# Side-chain changes in a minibinder against FlbT

The target is the flagellar biosynthesis repressor FlbT from Pseudomonadota.

Target sequence: MALKLSLKPGEKFVVNGAVIVNGDRRATLVLQNKASLLREKDIMQPDEVNTPVRHVYFPIMLMYMDEAGRKGYYEKFVLRMTELLGVVEDPEAKALCVAISQDVMEGEYYKALNKCKKLFVYEKERLNYVPGSVPEDTTGN

Starting binder sequence: GLYRGLEEYAEGVSDPEFKEFVKEQIEKFKRENPDADARDVRDFLLTLRLLAKLYEVSGKSPAELAKILEN

Every structure described here, and every gain, loss or tie in binding, is computed rather than measured.

## Variant 1: T47A

The binder's Thr47, in helix 3, hydrogen-bonds to the target's Tyr74. What does T47A do to predicted affinity?

Result: It lowers it. The variant cannot be placed reliably on FlbT. Alanine lacks the hydroxyl group, so losing the hydrogen bond is a likely cause.

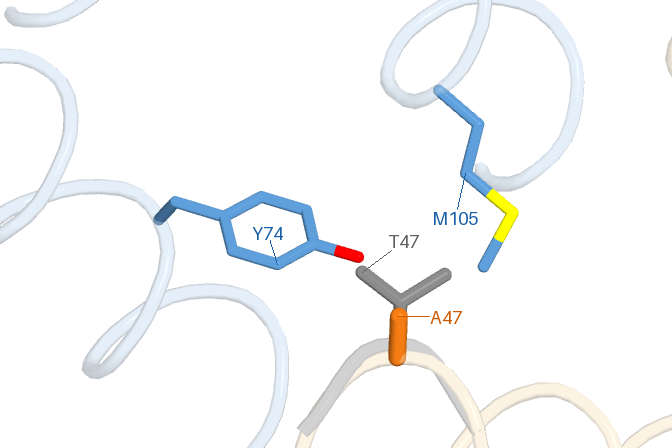
T47A beside target Tyr74 and Met105, with the old side chain gray, the new one orange and target residues blue. Throughout, dashed lines are the polar contacts of just the one model drawn; only those that persist from model to model count as bonds in the text.

## Variant 2: K60R

Lys60, in a binder loop, rests against the target's Val98. Does K60R bring stronger predicted binding than the starting design has?

Result: No, the two are about level, and lysine stays. Arg60 keeps the Val98 contact and adds a hydrogen bond to target Gln102, which apparently brings little net benefit.

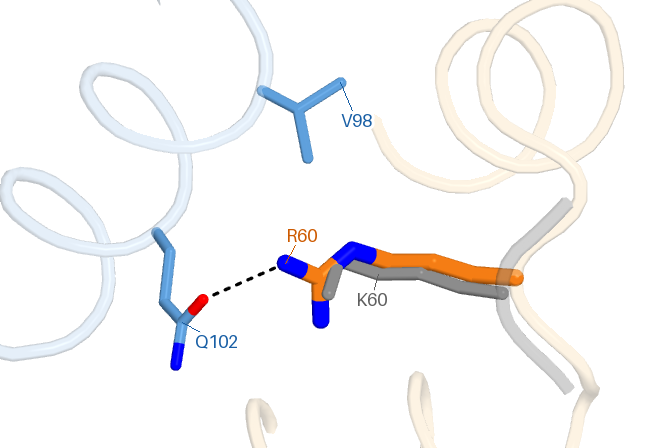
K60R with target Val98 and Gln102.

## Variant 3: V57I

The binder's Val57, in helix 3, only grazes target Leu85. With V57I, would the design be a poorer binder in the predictions?

Result: Yes, a poorer one. No dependable bound arrangement emerges. There may be too little room for isoleucine's extra carbon.

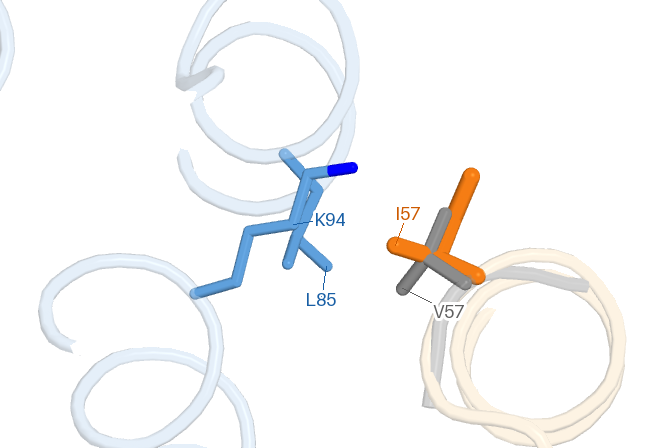
V57I laid onto the earlier design's pose, near target Leu85 and Lys94.

## Variant 4: L46S

Leu46, in binder helix 3, lies against target Glu75 and Val78. Is L46S a help, a hindrance or neither for predicted binding?

Result: A hindrance. The modelled complex becomes uncertain. Small, polar serine probably cannot cover the nonpolar surface around Val78 as leucine does.

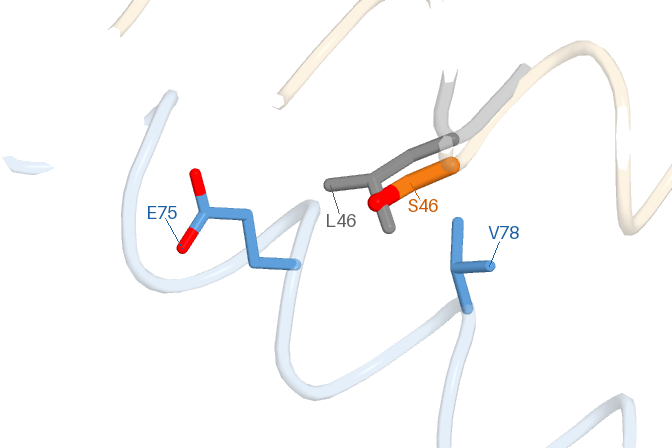
L46S with target Glu75 and Val78.

## Variant 5: K60E

This change reverses the charge of binder Lys60, the loop residue touching target Val98. Briefly, how does K60E affect predicted binding?

Result: It improves it, making this the best design so far. Glu60 hardly reaches Val98, while binder Thr47 gains contact with target Met105. Since arginine makes no real difference here, the benefit may come from the charge reversal.

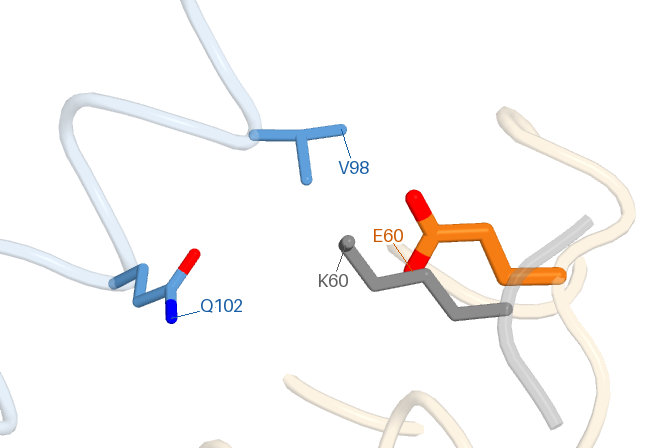
K60E with target Val98 and Gln102.

## Variant 6: G1D

Gly1, in the loop that starts the binder, has no lasting contact with FlbT. Relative to the best design so far, is the G1D variant predicted to bind more tightly or more loosely?

Result: Neither, so glycine stays. Aspartate finds no steady partner either, presumably because it is too far from the target.

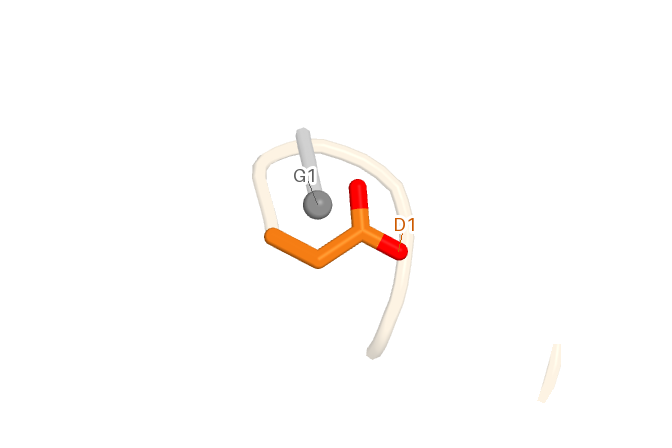
G1D, with no target residue near enough to draw.

## Variant 7: L50W

The binder's Leu50, in helix 3, nestles among target Val78, Met81 and Met105. What does L50W do to predicted affinity?

Result: It lowers it sharply. No trustworthy placement of the binder is found. Tryptophan is also hydrophobic, but its rigid double ring is probably too large for this pocket.

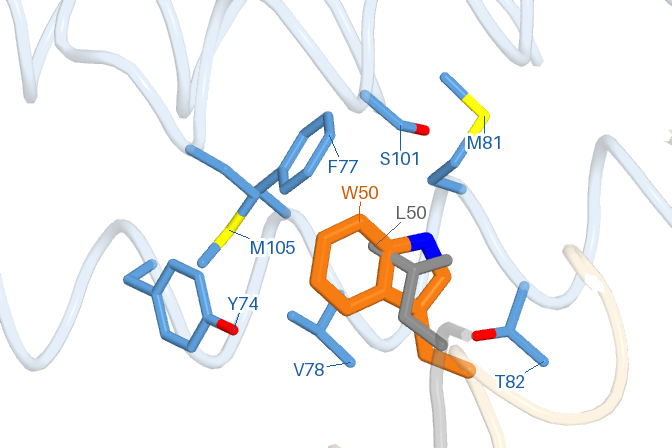
L50W among target Tyr74, Phe77, Val78, Met81, Thr82, Ser101 and Met105.

## Variant 8: N71Q

Asn71, in the binder's terminal loop, touches and hydrogen-bonds to target Glu106. Does N71Q give stronger predicted binding than the best design so far?

Result: No, it is about the same, and asparagine stays. Gln71 has no persistent target contact, which suggests that the original hydrogen bond contributes little.

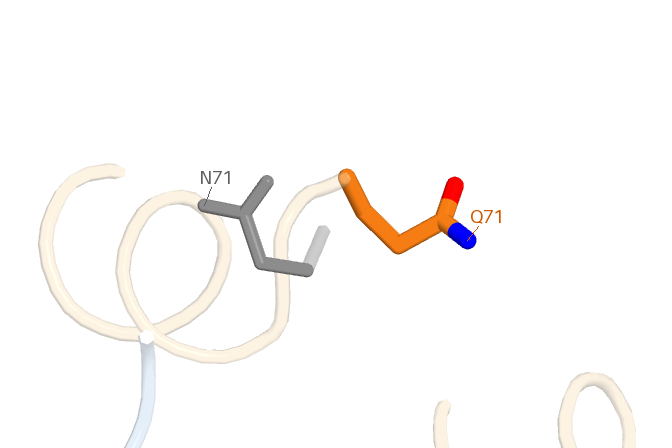
N71Q, with the old binder laid onto the new pose and no target residue close enough to show.

## Variant 9: L54I

Leu54, in binder helix 3, contacts target Leu85, Val98 and Ser101. Suppose L54I is present: is the design expected to be a poorer binder?

Result: No, a far better one, and L54I joins K60E in the best design so far. Ile54 retains only the Val98 contact. Elsewhere, binder Asp43 gains a salt bridge to target Lys71, binder Val57 gains a backbone hydrogen bond with target Lys94, and binder Asn71 stops leaning on target Glu106. Isoleucine branches closer to the backbone, a shape that may let the whole helix settle more favorably.

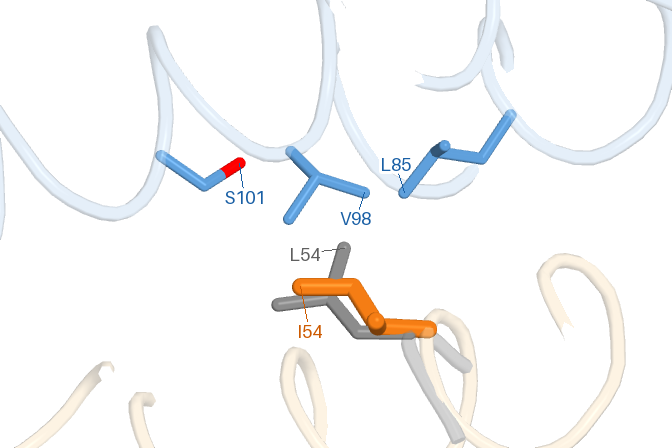
L54I with target Leu85, Val98 and Ser101.

## Variant 10: V57I on the L54I/K60E design

The binder's Val57 now sits against target Leu85 and has the backbone hydrogen bond with Lys94. In this setting, is V57I a help, a hindrance or neither for predicted binding?

Result: A major hindrance. Ile57 touches both residues but lacks the hydrogen bond. Binder Asp43 loses its salt bridge and approaches the like-charged target Glu75. Binder Leu46 leaves target Tyr74, though binder Asn71 regains target Glu106. The extra bulk plausibly displaces the helix, consistent with the earlier V57I result.

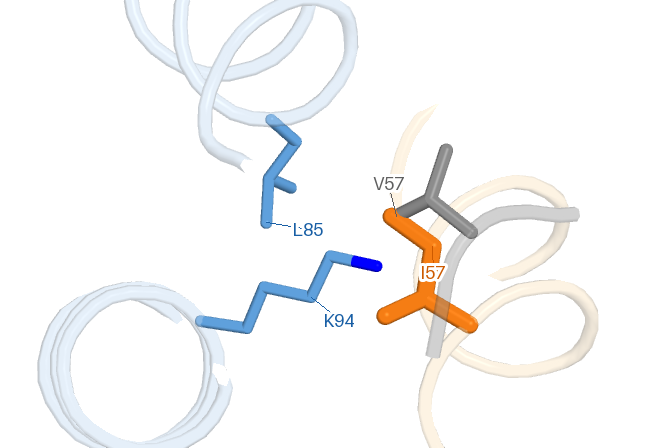
V57I with target Leu85 and Lys94.

## Variant 11: T47W

The binder's Thr47 hydrogen-bonds to target Tyr74 and now also touches Met105. In short, what does T47W mean for predicted binding?

Result: It impairs it severely, leaving no reliable model of the complex. Taken with T47A, this suggests that the site needs a compact hydrogen-bonding group, and that a large ring adds crowding.

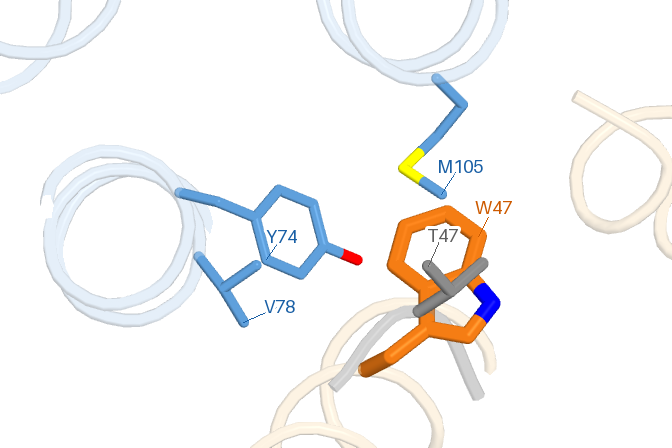
T47W with target Tyr74, Val78 and Met105.

## Variant 12: K53Q

Lys53, in binder helix 3, lies along target Thr82 and Leu85. Compared with the best design so far, is the K53Q variant modelled as a tighter or a looser binder?

Result: Much looser. Gln53 touches the same residues, so the contacts do not explain the drop. Lysine's charge or longer hydrocarbon stem may matter.

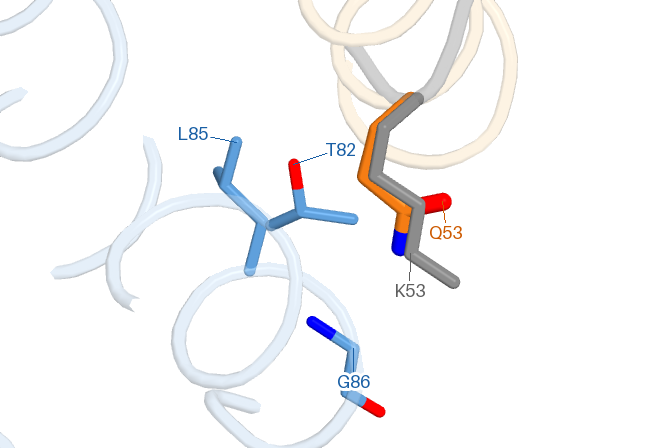
K53Q with target Thr82, Leu85 and Gly86.

## Variant 13: K53Y

An aromatic ring replaces the same binder lysine beside target Thr82 and Leu85. What does K53Y do to computed affinity?

Result: It lowers it greatly. Tyr53 keeps only Leu85. Binder Arg39 loses its contact with target Lys71, binder Asp43 loses its salt bridge to that residue, and binder Leu46 parts from target Tyr74. Both replacements remove a positive charge and a long flexible chain, either of which could be responsible.

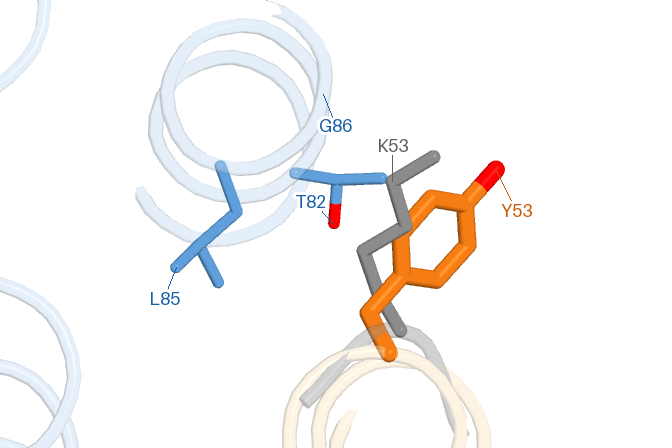
K53Y with target Thr82, Leu85 and Gly86.

## Variant 14: L46P

The binder's Leu46 currently contacts target Tyr74, Glu75 and Val78. Does L46P strengthen predicted binding over the best design so far?

Result: No, it weakens it. Pro46 keeps Tyr74 and Val78 but loses Glu75. That glutamate also loses its salt bridge with binder Arg42 and ends up near the negative binder Asp43, while binder Arg39 leaves target Lys71. Like serine, proline probably lacks the reach of leucine, and it may also distort the helix.

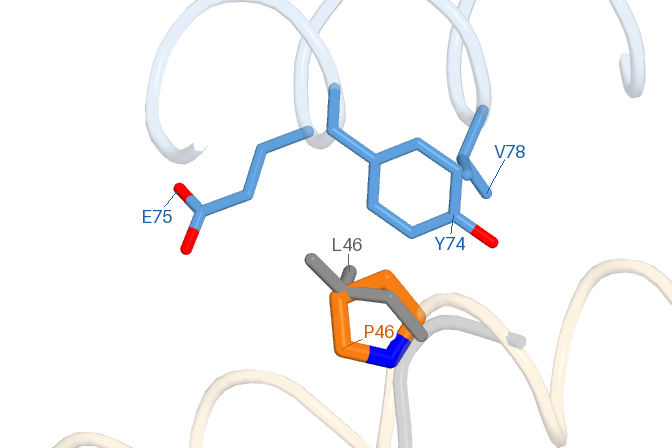
L46P with target Tyr74, Glu75 and Val78.

## Variant 15: I54Y

The binder's Ile54 presses against target Val98. If I54Y is introduced, is the design predicted to become a poorer binder?

Result: Yes, a far poorer one, with no well-defined position on FlbT. A site that distinguishes isoleucine from leucine is probably too shape-sensitive to accept tyrosine's ring.

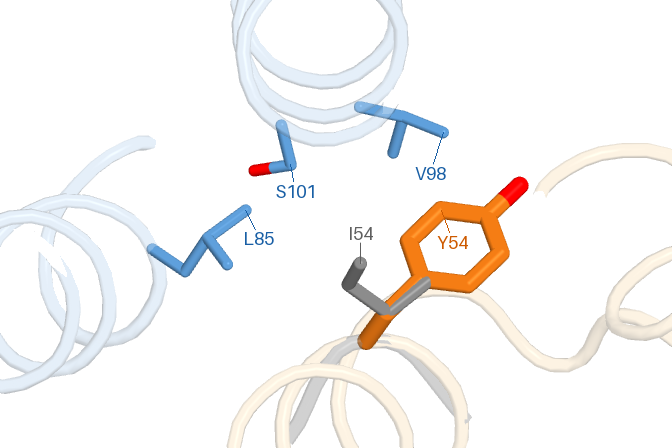
I54Y laid onto the earlier design's pose, near target Leu85, Val98 and Ser101.

## Variant 16: D43I

Asp43, in binder helix 3, touches target Lys71 and Tyr74 and forms a salt bridge with that lysine. What is the verdict on D43I for predicted binding: help, hindrance or neither?

Result: A help, and the change is kept. Ile43 gives up the salt bridge but contacts target Lys71, Tyr74 and Glu75, and binder Arg39 gains a salt bridge to Glu75. Binder Leu46 trades target Tyr74 for Leu79, while binder Thr47 and Lys53 lose target Met105 and Thr82, respectively. Removing a negative charge near Glu75 and adding nonpolar surface probably outweigh these losses.

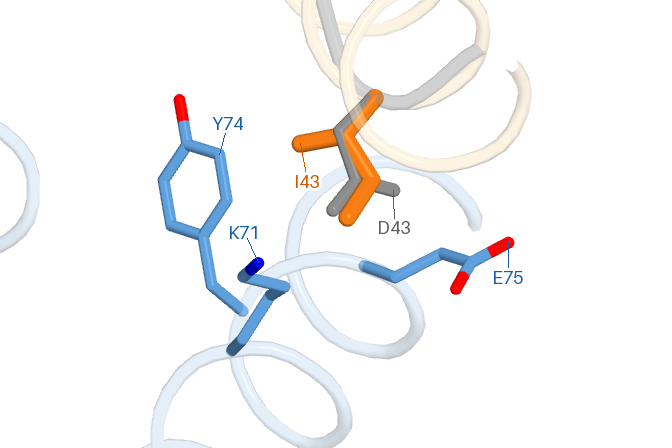
D43I, with the old binder laid onto the new pose, beside target Lys71, Tyr74 and Glu75.

## The D43I/L54I/K60E design

The best design overall carries D43I/L54I/K60E. It is predicted to bind far better than the starting design, and its interface is modelled with confidence.

Final binder sequence: GLYRGLEEYAEGVSDPEFKEFVKEQIEKFKRENPDADARDVRIFLLTLRLLAKIYEVSGESPAELAKILEN

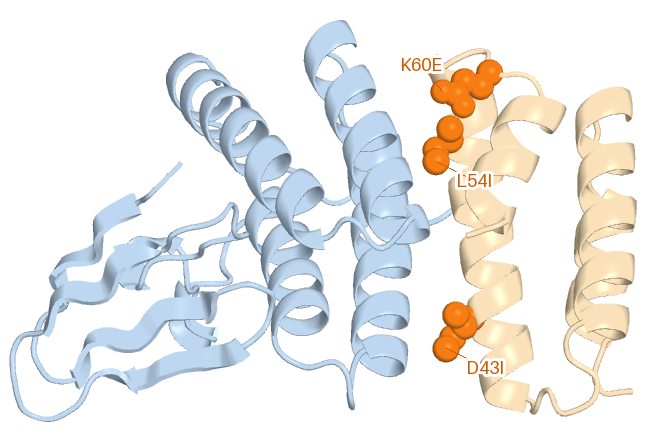
The whole final complex, with the target pale blue, the binder pale orange and the D43I/L54I/K60E side chains as orange spheres.

## What FlbT wants from a binder

The predictions favor an interface carried by binder helix 3, with medium-sized aliphatic side chains at its core. Ile43 lies against target Lys71, Tyr74 and Glu75; Leu46 against Glu75, Val78 and Leu79; Leu50 against Val78, Met81, Thr82 and Met105; and Ile54 against Val98. They also favor keeping binder Thr47 for its hydrogen bond to target Tyr74, Lys53 beside target Leu85 and Gly86, and the compact Val57 beside target Lys94.

Around this core, binder Arg39 and Arg42 pair with target Glu75, binder Asp40 pairs with target Lys71, and binder Leu51 and Ile68 cover target Met105, although no variant tests these positions. Glutamate is preferred to lysine or arginine at binder position 60, and in the final model it hydrogen-bonds to target Gln102. The changes tried at the binder's two ends matter little.

The predictions argue against large aromatic rings at binder positions 47, 50, 53 and 54, serine or proline at 46, alanine at 47, glutamine at 53 and isoleucine at 57. They appear to reward the fit of the whole helix more than an extra contact at any single residue.